The target is small ribosomal subunit protein bS6 from Sediminispirochaeta.

Target sequence: MRTYELTTIFKMSDEEFSKGKEFVSAELEKAGATIKSQEDKGIREFAYPIKKEKRGRYLYLETELNPAKVIDLERAFLLSDSVLKFLFVKKES

Starting binder sequence: MLKEFRQKFTEAYLVYVSNPKFKGYRPNLKKILESAVKFSDEYAKSGSQSLIDEFRDFLNGIVSSYDESNPLVEFAKGGLELLSELEASR

Computed backbone of the complex, before any changes:
């Protein structure tokens, strides 16, 4: 088990954000992850559009999970219409 | 402040990597992000000013190596601002 920082970006509407957040949480739970914290960073304007969106809502998570599960989670997030962008960064502390 | 530095650097990366303007520079963008993450991990351990100075030199090297209109310069300049904010918060 390792701690990861997970940055996620969703479409800005409340409906799309709620759907995307629920999807990410469900996939993390399916992988046996422990969500240590979540931070709704709010809506931010992009310097450049992402998938034709000019703004998005950011959710930052800290999660403990088995490193072997990360690639499956990344695949699931890439296939999702609910997640604009994401990145896992391993936390060394 | 170090947590916020990492978050903002990562956020900028995700926006830039998504833009066709940066398509030819995606490996360079990844290396810059990896350098920022490595810096932040080491700085968390020691708090050493030399790590800040070294990472600043790395970003300045990018700014001086490319034309001002180059997308990598835009990312590096944003990184220098974030690094200055981190340094000021000590």
């Amino acid at each position: 088990m390792r701690t990861y920082e997970l940055t996620t970006i969703f479409k800005m509407s409340d409906e799309e954000f709620s759907k995307g957040k629920e999807f990410v949480s469900a996939e993390l739970e399916k992988a046996g992850a422990t969500i240590k914290s979540q931070e709704d960073k709010g809506i931010r304007e992009f310097a450049y559009p992402i998938k034709k969106e000019k703004r998005g809502r950011y959710l930052y998570l800290e999660t403990e999970l088995n490193p072997a599960k990360v690639i499956d989670l990344e695949r699931a997030f890439l296939l999702s219409d609910s997640v604009l962008k994401f990145l896992f960064v391993k936390k060394e502390s | 402040m170090l947590k916020e530095f990492r978050q903002k650097f990562t956020e900028a990366y995700l926006v830039y990597v998504s833009n066709p303007k940066f398509k030819g520079y995606r490996p360079n963008l990844k290396k810059i992000l990896e350098s920022a993450v490595k810096f932040s991990d080491e700085y968390a351990k020691s708090g050493s000013q030399s790590l800040i100075d070294e990472f600043r030199d790395f970003l300045n090297g990018i700014v001086s190596s490319y034309d001002e209109s180059n997308p990598l310069v835009e990312f590096a300049k944003g990184g220098l601002e974030l690094l200055s904010e981190l340094e000021a918060s000590r």

All structures and binding outcomes described here are computed predictions, not measurements.

The first variant is E11M/F22H. In the starting binder, E11 on helix 1 forms a salt bridge with target R44 and rests against target Y58, while F22 on helix 2 lies against target Y48. The variant is predicted to bind more weakly than the start, which is retained. The binder shifts: M11 touches target K41, R44 and Y58, and H22 still meets Y48, but binder K21 loses its hydrogen bond to that tyrosine. Either the missing salt bridge or the more polar ring could be responsible.

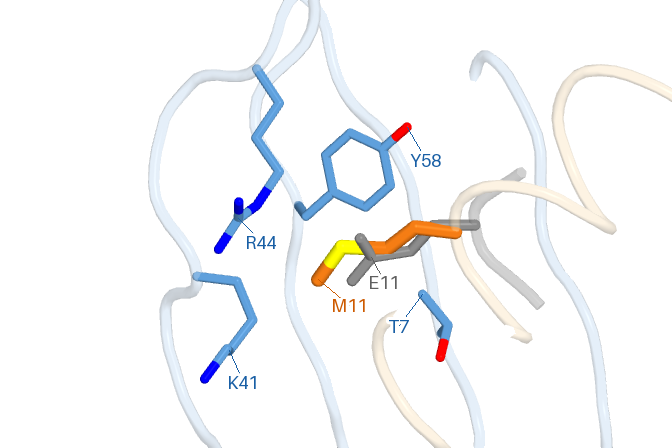
E11M is shown with target T7, K41, R44 and Y58, with the old side chain in gray, the new one in orange and target residues in blue. Only one of the repeated predictions is pictured each time, with dashes for its possible hydrogen bonds; only those that persist from model to model count as bonds in the text.

Next is S18L/V37M. Binder S18, at the end of helix 1, touches target I50 and hydrogen bonds to target K85; binder V37 on helix 2 sits against target V89. By the score, this pair is inferior to the start and is dropped. Both new residues keep the same neighbors, but leucine cannot make the hydrogen bond. Binder L14 also loses target F86, and binder V15 loses target F46 and Y48, suggesting that the added bulk unseats helix 1.

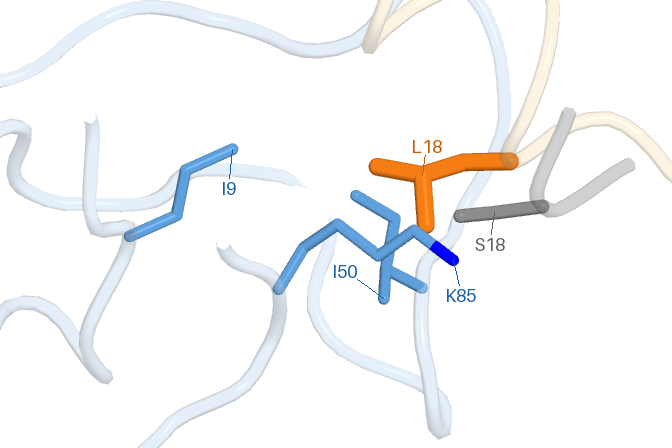
S18L is shown beside target I9, I50 and K85.

E11M/N70H replaces the binder glutamate that contacts target R44 and Y58, along with a loop asparagine that has no lasting contact. This variant is predicted to bind more tightly and becomes the best design so far. M11 lies against R44 and Y58, while H70 stays clear of the target. Methionine plausibly suits the aromatic ring and the hydrocarbon part of the arginine, although an indirect contribution from H70 cannot be excluded.

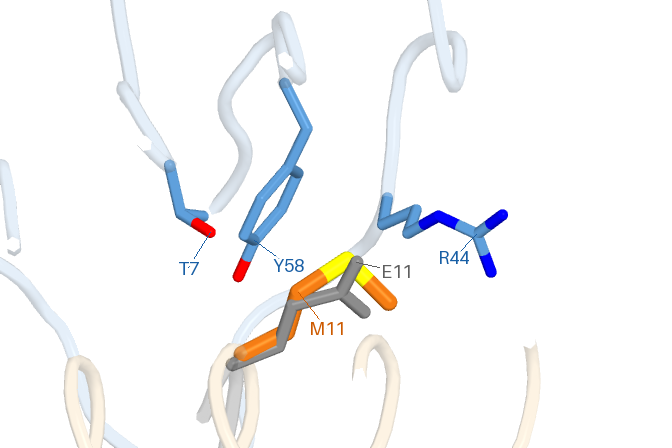
E11M is shown among target T7, R44 and Y58.

L33S alters a helix 2 residue of the binder that only grazes target L87. The edit is computed to be unfavorable and is not kept. S33 has no persistent target contact, and binder K21 no longer rests against target Y48. With so little direct contact at stake, the leucine may matter mainly for holding the binder's helices together.

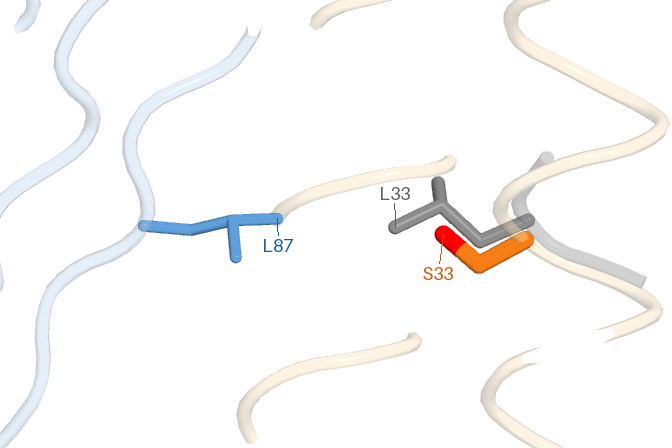
L33S is shown near target L87.

K3R/Y13Q edits helix 1, where binder K3 pairs with target E39 and touches target Y60, and binder Y13 leans on target L87. The pair is predicted to be severely damaging and is discarded. The binder cannot be placed reliably, so there are no new contacts to read. Arginine keeps the charge but changes its geometry, and glutamine removes a ring beside a hydrophobic residue; either could be the cause.

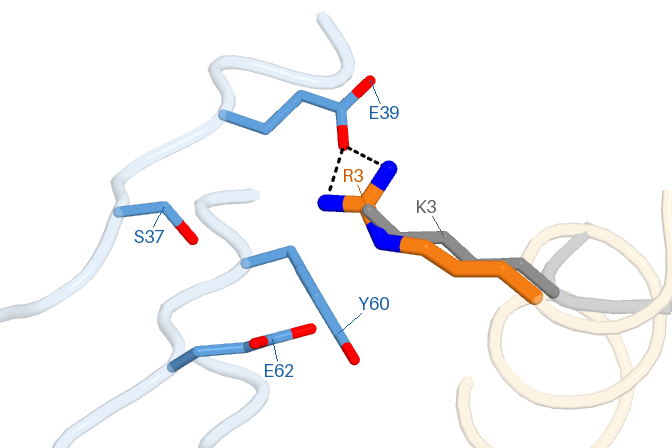
K3R is shown with target S37, E39, Y60 and E62.

In Y13H/K21A, the binder exchanges the tyrosine against target L87 and the helix 2 lysine that hydrogen bonds to target Y48. These edits are predicted to be tolerated, with about the same outcome as the best design so far, which stays in place. H13 only brushes L87, and A21 makes no stable contact. Neither original interaction seems essential, though a hydrogen bond gained between binder Q7 and target E39 may offset some loss.

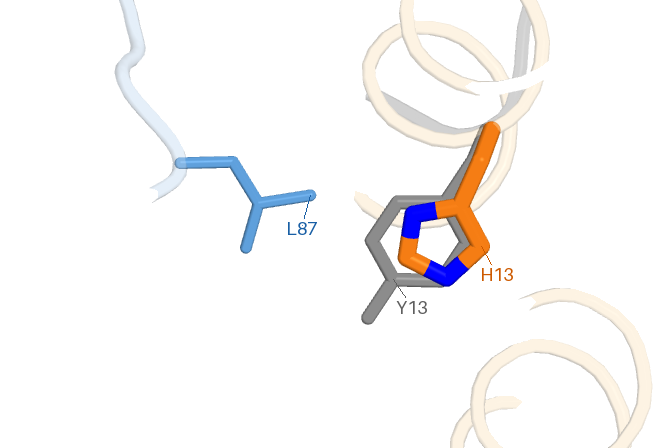
Y13H is shown next to target L87.

N19P/A44K changes binder N19, which touches target Y48 from the loop after helix 1, and binder A44, a helix 2 residue without a regular target partner. Together they are predicted to stabilize the complex, and both join E11M/N70H in the best design so far. P19 lies against Y48 and binder Y16 gains target A47, while binder K21 lets go of Y48. Proline may stiffen the loop and offer the tyrosine a nonpolar surface. Binder K44 makes no steady contact, but its share of the gain is unknown.

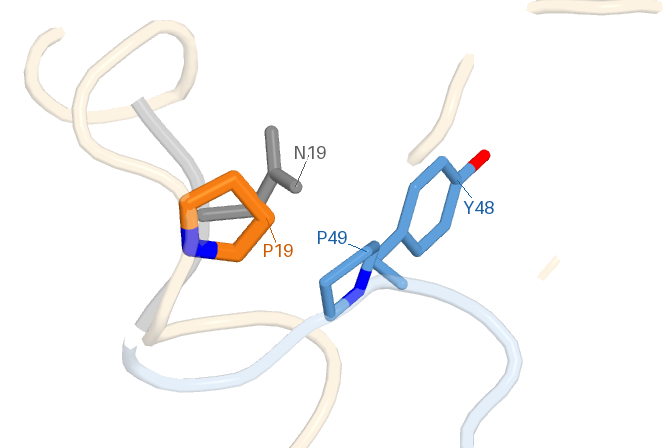
N19P is shown alongside target Y48 and P49.

T10R replaces a helix 1 threonine of the binder that sits against target T7. Predicted binding is far weaker, and the threonine stays. No dependable arrangement of the complex emerges. A long, charged side chain probably cannot fit where the helix lies close against the target's strands.

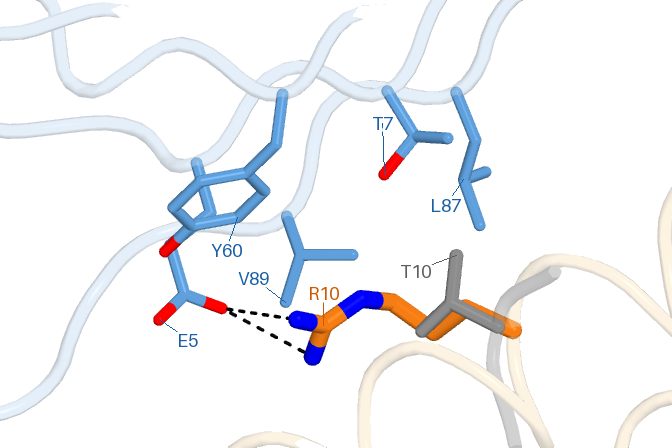
T10R is shown with target E5, T7, Y60, L87 and V89.

K8E reverses the charge of a helix 1 residue of the binder that has no sustained target contact. The result is greatly inferior by the score and is set aside. Yet E8 forms a salt bridge with target R44, and binder M11 gains target K41. These added contacts do not explain the decline.

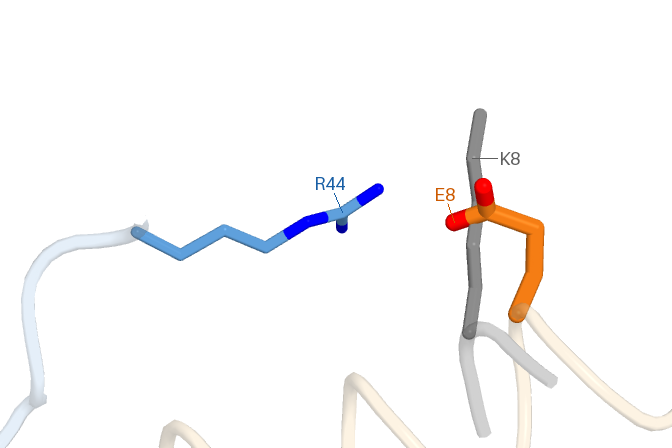
K8E is shown near target R44.

K8E/T10V combines that charge reversal with an edit to the binder threonine touching target T7. The combination is predicted to destabilize the complex severely and is not adopted. The binder's position becomes uncertain. Valine keeps roughly the size of threonine while losing its hydroxyl, but K8E alone already fares very poorly, so little can be concluded about V10.

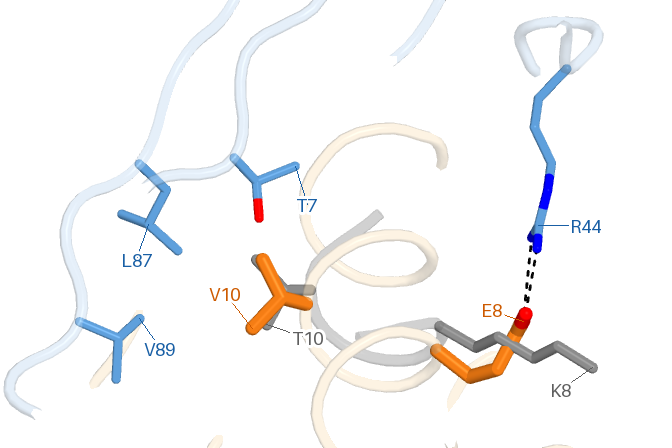
T10V and K8E are shown with target T7, R44, L87 and V89.

F22H on its own replaces the binder phenylalanine lying against target Y48. It is computed to be highly unfavorable, so F22 remains. H22 does not hold on to the target, and helix 1 contacts rearrange: binder V15 gains a backbone hydrogen bond with target A47, while binder K3, T10 and L14 lose target Y60, T7 and F86, respectively. The smaller, more polar ring appears to be a poorer partner for Y48, which may also account for the first variant's result.

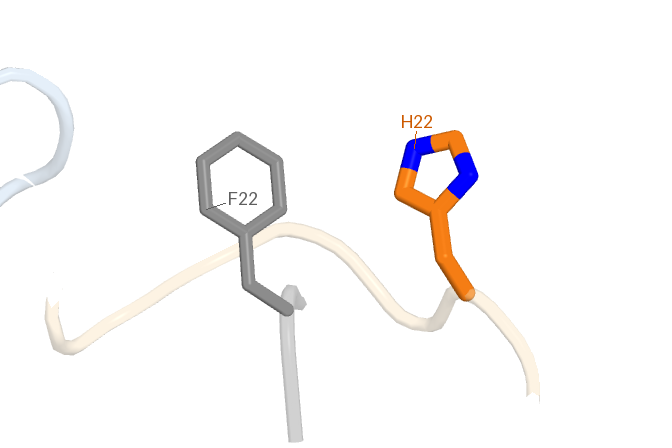
F22H is shown with the old binder overlaid on the new pose and no target residue near enough to draw.

L14F/E74R involves binder L14, nestled among target T7, I9, F86 and L87, and binder E74, which hydrogen bonds to target Y48 from helix 4. The variant is predicted to bind much more weakly and is rejected. It yields no trustworthy placement. Phenylalanine may be too bulky for the leucine's site, and arginine cannot accept a hydrogen bond as glutamate does, but the two effects cannot be separated.

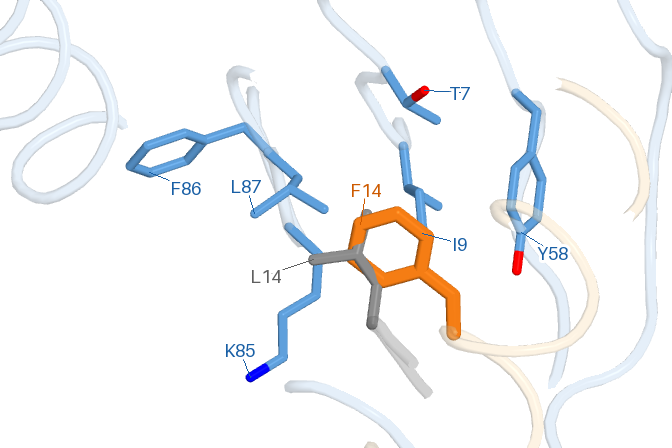
L14F is shown among target T7, I9, Y58, K85, F86 and L87.

G24P edits a binder glycine early in helix 2 that makes no steady contact with the target. It is predicted to be advantageous and is added to the best design so far. P24 also stays off the target, so contacts do not account for the gain. Replacing a flexible residue with a rigid one may steady the stretch that presents binder P19 and F22 to target Y48.

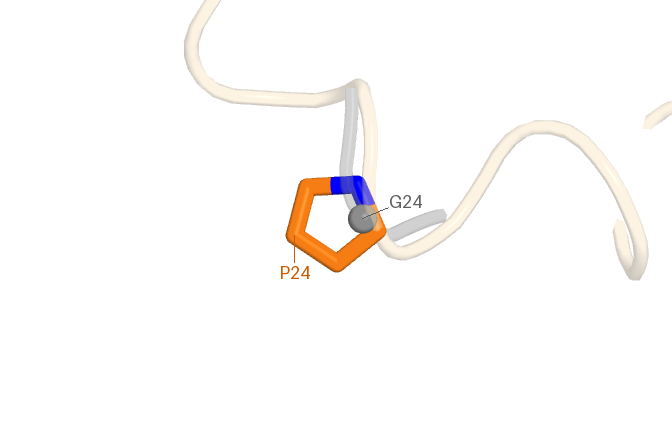
G24P is shown with no target residue close enough to appear.

F22H/D41N changes the binder ring against target Y48 and a helix 2 aspartate that touches the like-charged target E92. The pair is computed to be strongly unfavorable, and neither edit is kept. The predicted placement is unreliable. Asparagine should relieve the charge repulsion, but F22H could explain the result by itself, leaving the value of D41N open.

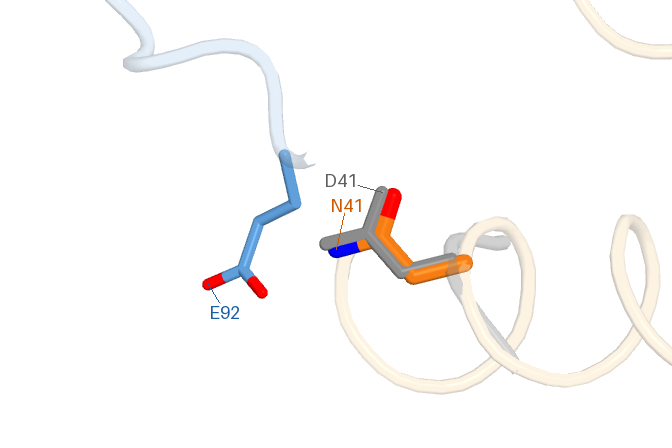
D41N is shown beside target E92.

F22H is then applied alone to the binder carrying P24, in which F22 still rests on target Y48. By the score it is far inferior, and the best design so far is unchanged. H22 does reach Y48, but binder K3 loses a salt bridge to target E62, binder L14 loses target K85, and binder Y16 loses target A47. Touching the tyrosine is apparently not enough; the larger, nonpolar ring may be needed to seat the rest of the interface.

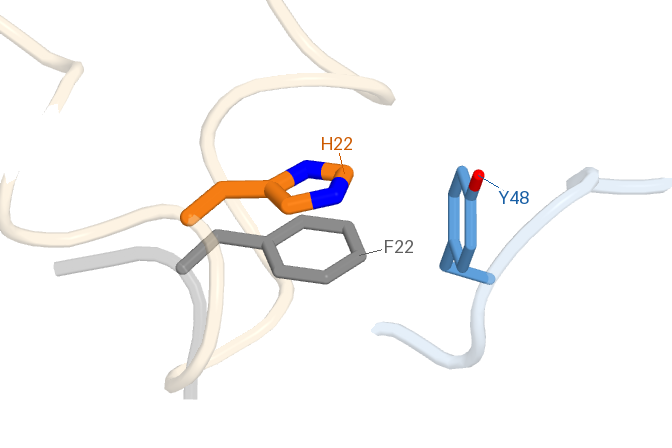
F22H is shown next to target Y48.

K8E is also applied to the P24 binder, whose K8 has no lasting target partner. The edit is predicted to be very damaging and is left out. E8 again pairs with target R44, but the binder shifts, with its K3 losing target Y60 and E62 and its V15 losing target A47. The new salt bridge may compete with the preferred seating of helix 1, though the earlier K8E variant declines without these losses.

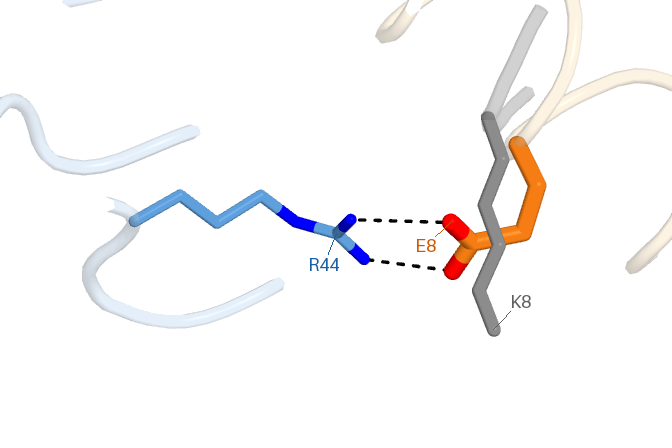
K8E is shown with target R44.

The best design overall carries E11M/N19P/G24P/A44K/N70H and is predicted to bind much more tightly than the start, with a confidently modelled interface.

Final binder sequence: MLKEFRQKFTMAYLVYVSPPKFKPYRPNLKKILESAVKFSDEYKKSGSQSLIDEFRDFLNGIVSSYDESHPLVEFAKGGLELLSELEASR

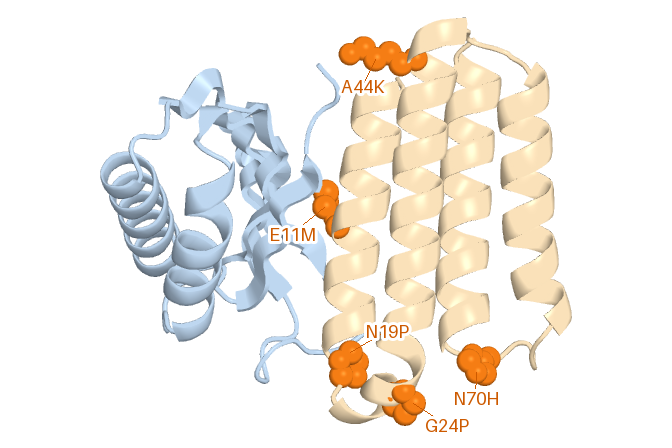
The whole final complex is shown with the target in pale blue, the binder in pale orange and the side chains that differ from the start as orange spheres.

The predictions favor a binder that lays a helix across this target's strands with a largely nonpolar center. Binder L14 contacts target T7, I9, K85, F86 and L87, flanked by a compact T10 and by Y13. Methionine at binder position 11 appears to suit target R44 and Y58. Polar residues line the edge: binder K3 pairs with target E39 and E62, binder R6 with target E5, and binder Q7 with target K41. On helix 2, binder V37 meets target V89 and binder K45 pairs with target E92.

The other focus is target Y48, surrounded by binder V15, Y16, P19 and F22 and hydrogen bonded by binder E74. Here the predictions favor phenylalanine at binder position 22, supported by proline at 24, with leucine retained at 33. They disfavor binder histidine at 22, arginine at 10 and glutamate at 8, even when that glutamate makes a salt bridge. Larger side chains at binder positions 14, 18 and 37 also warrant caution, although those edits are seen only in pairs.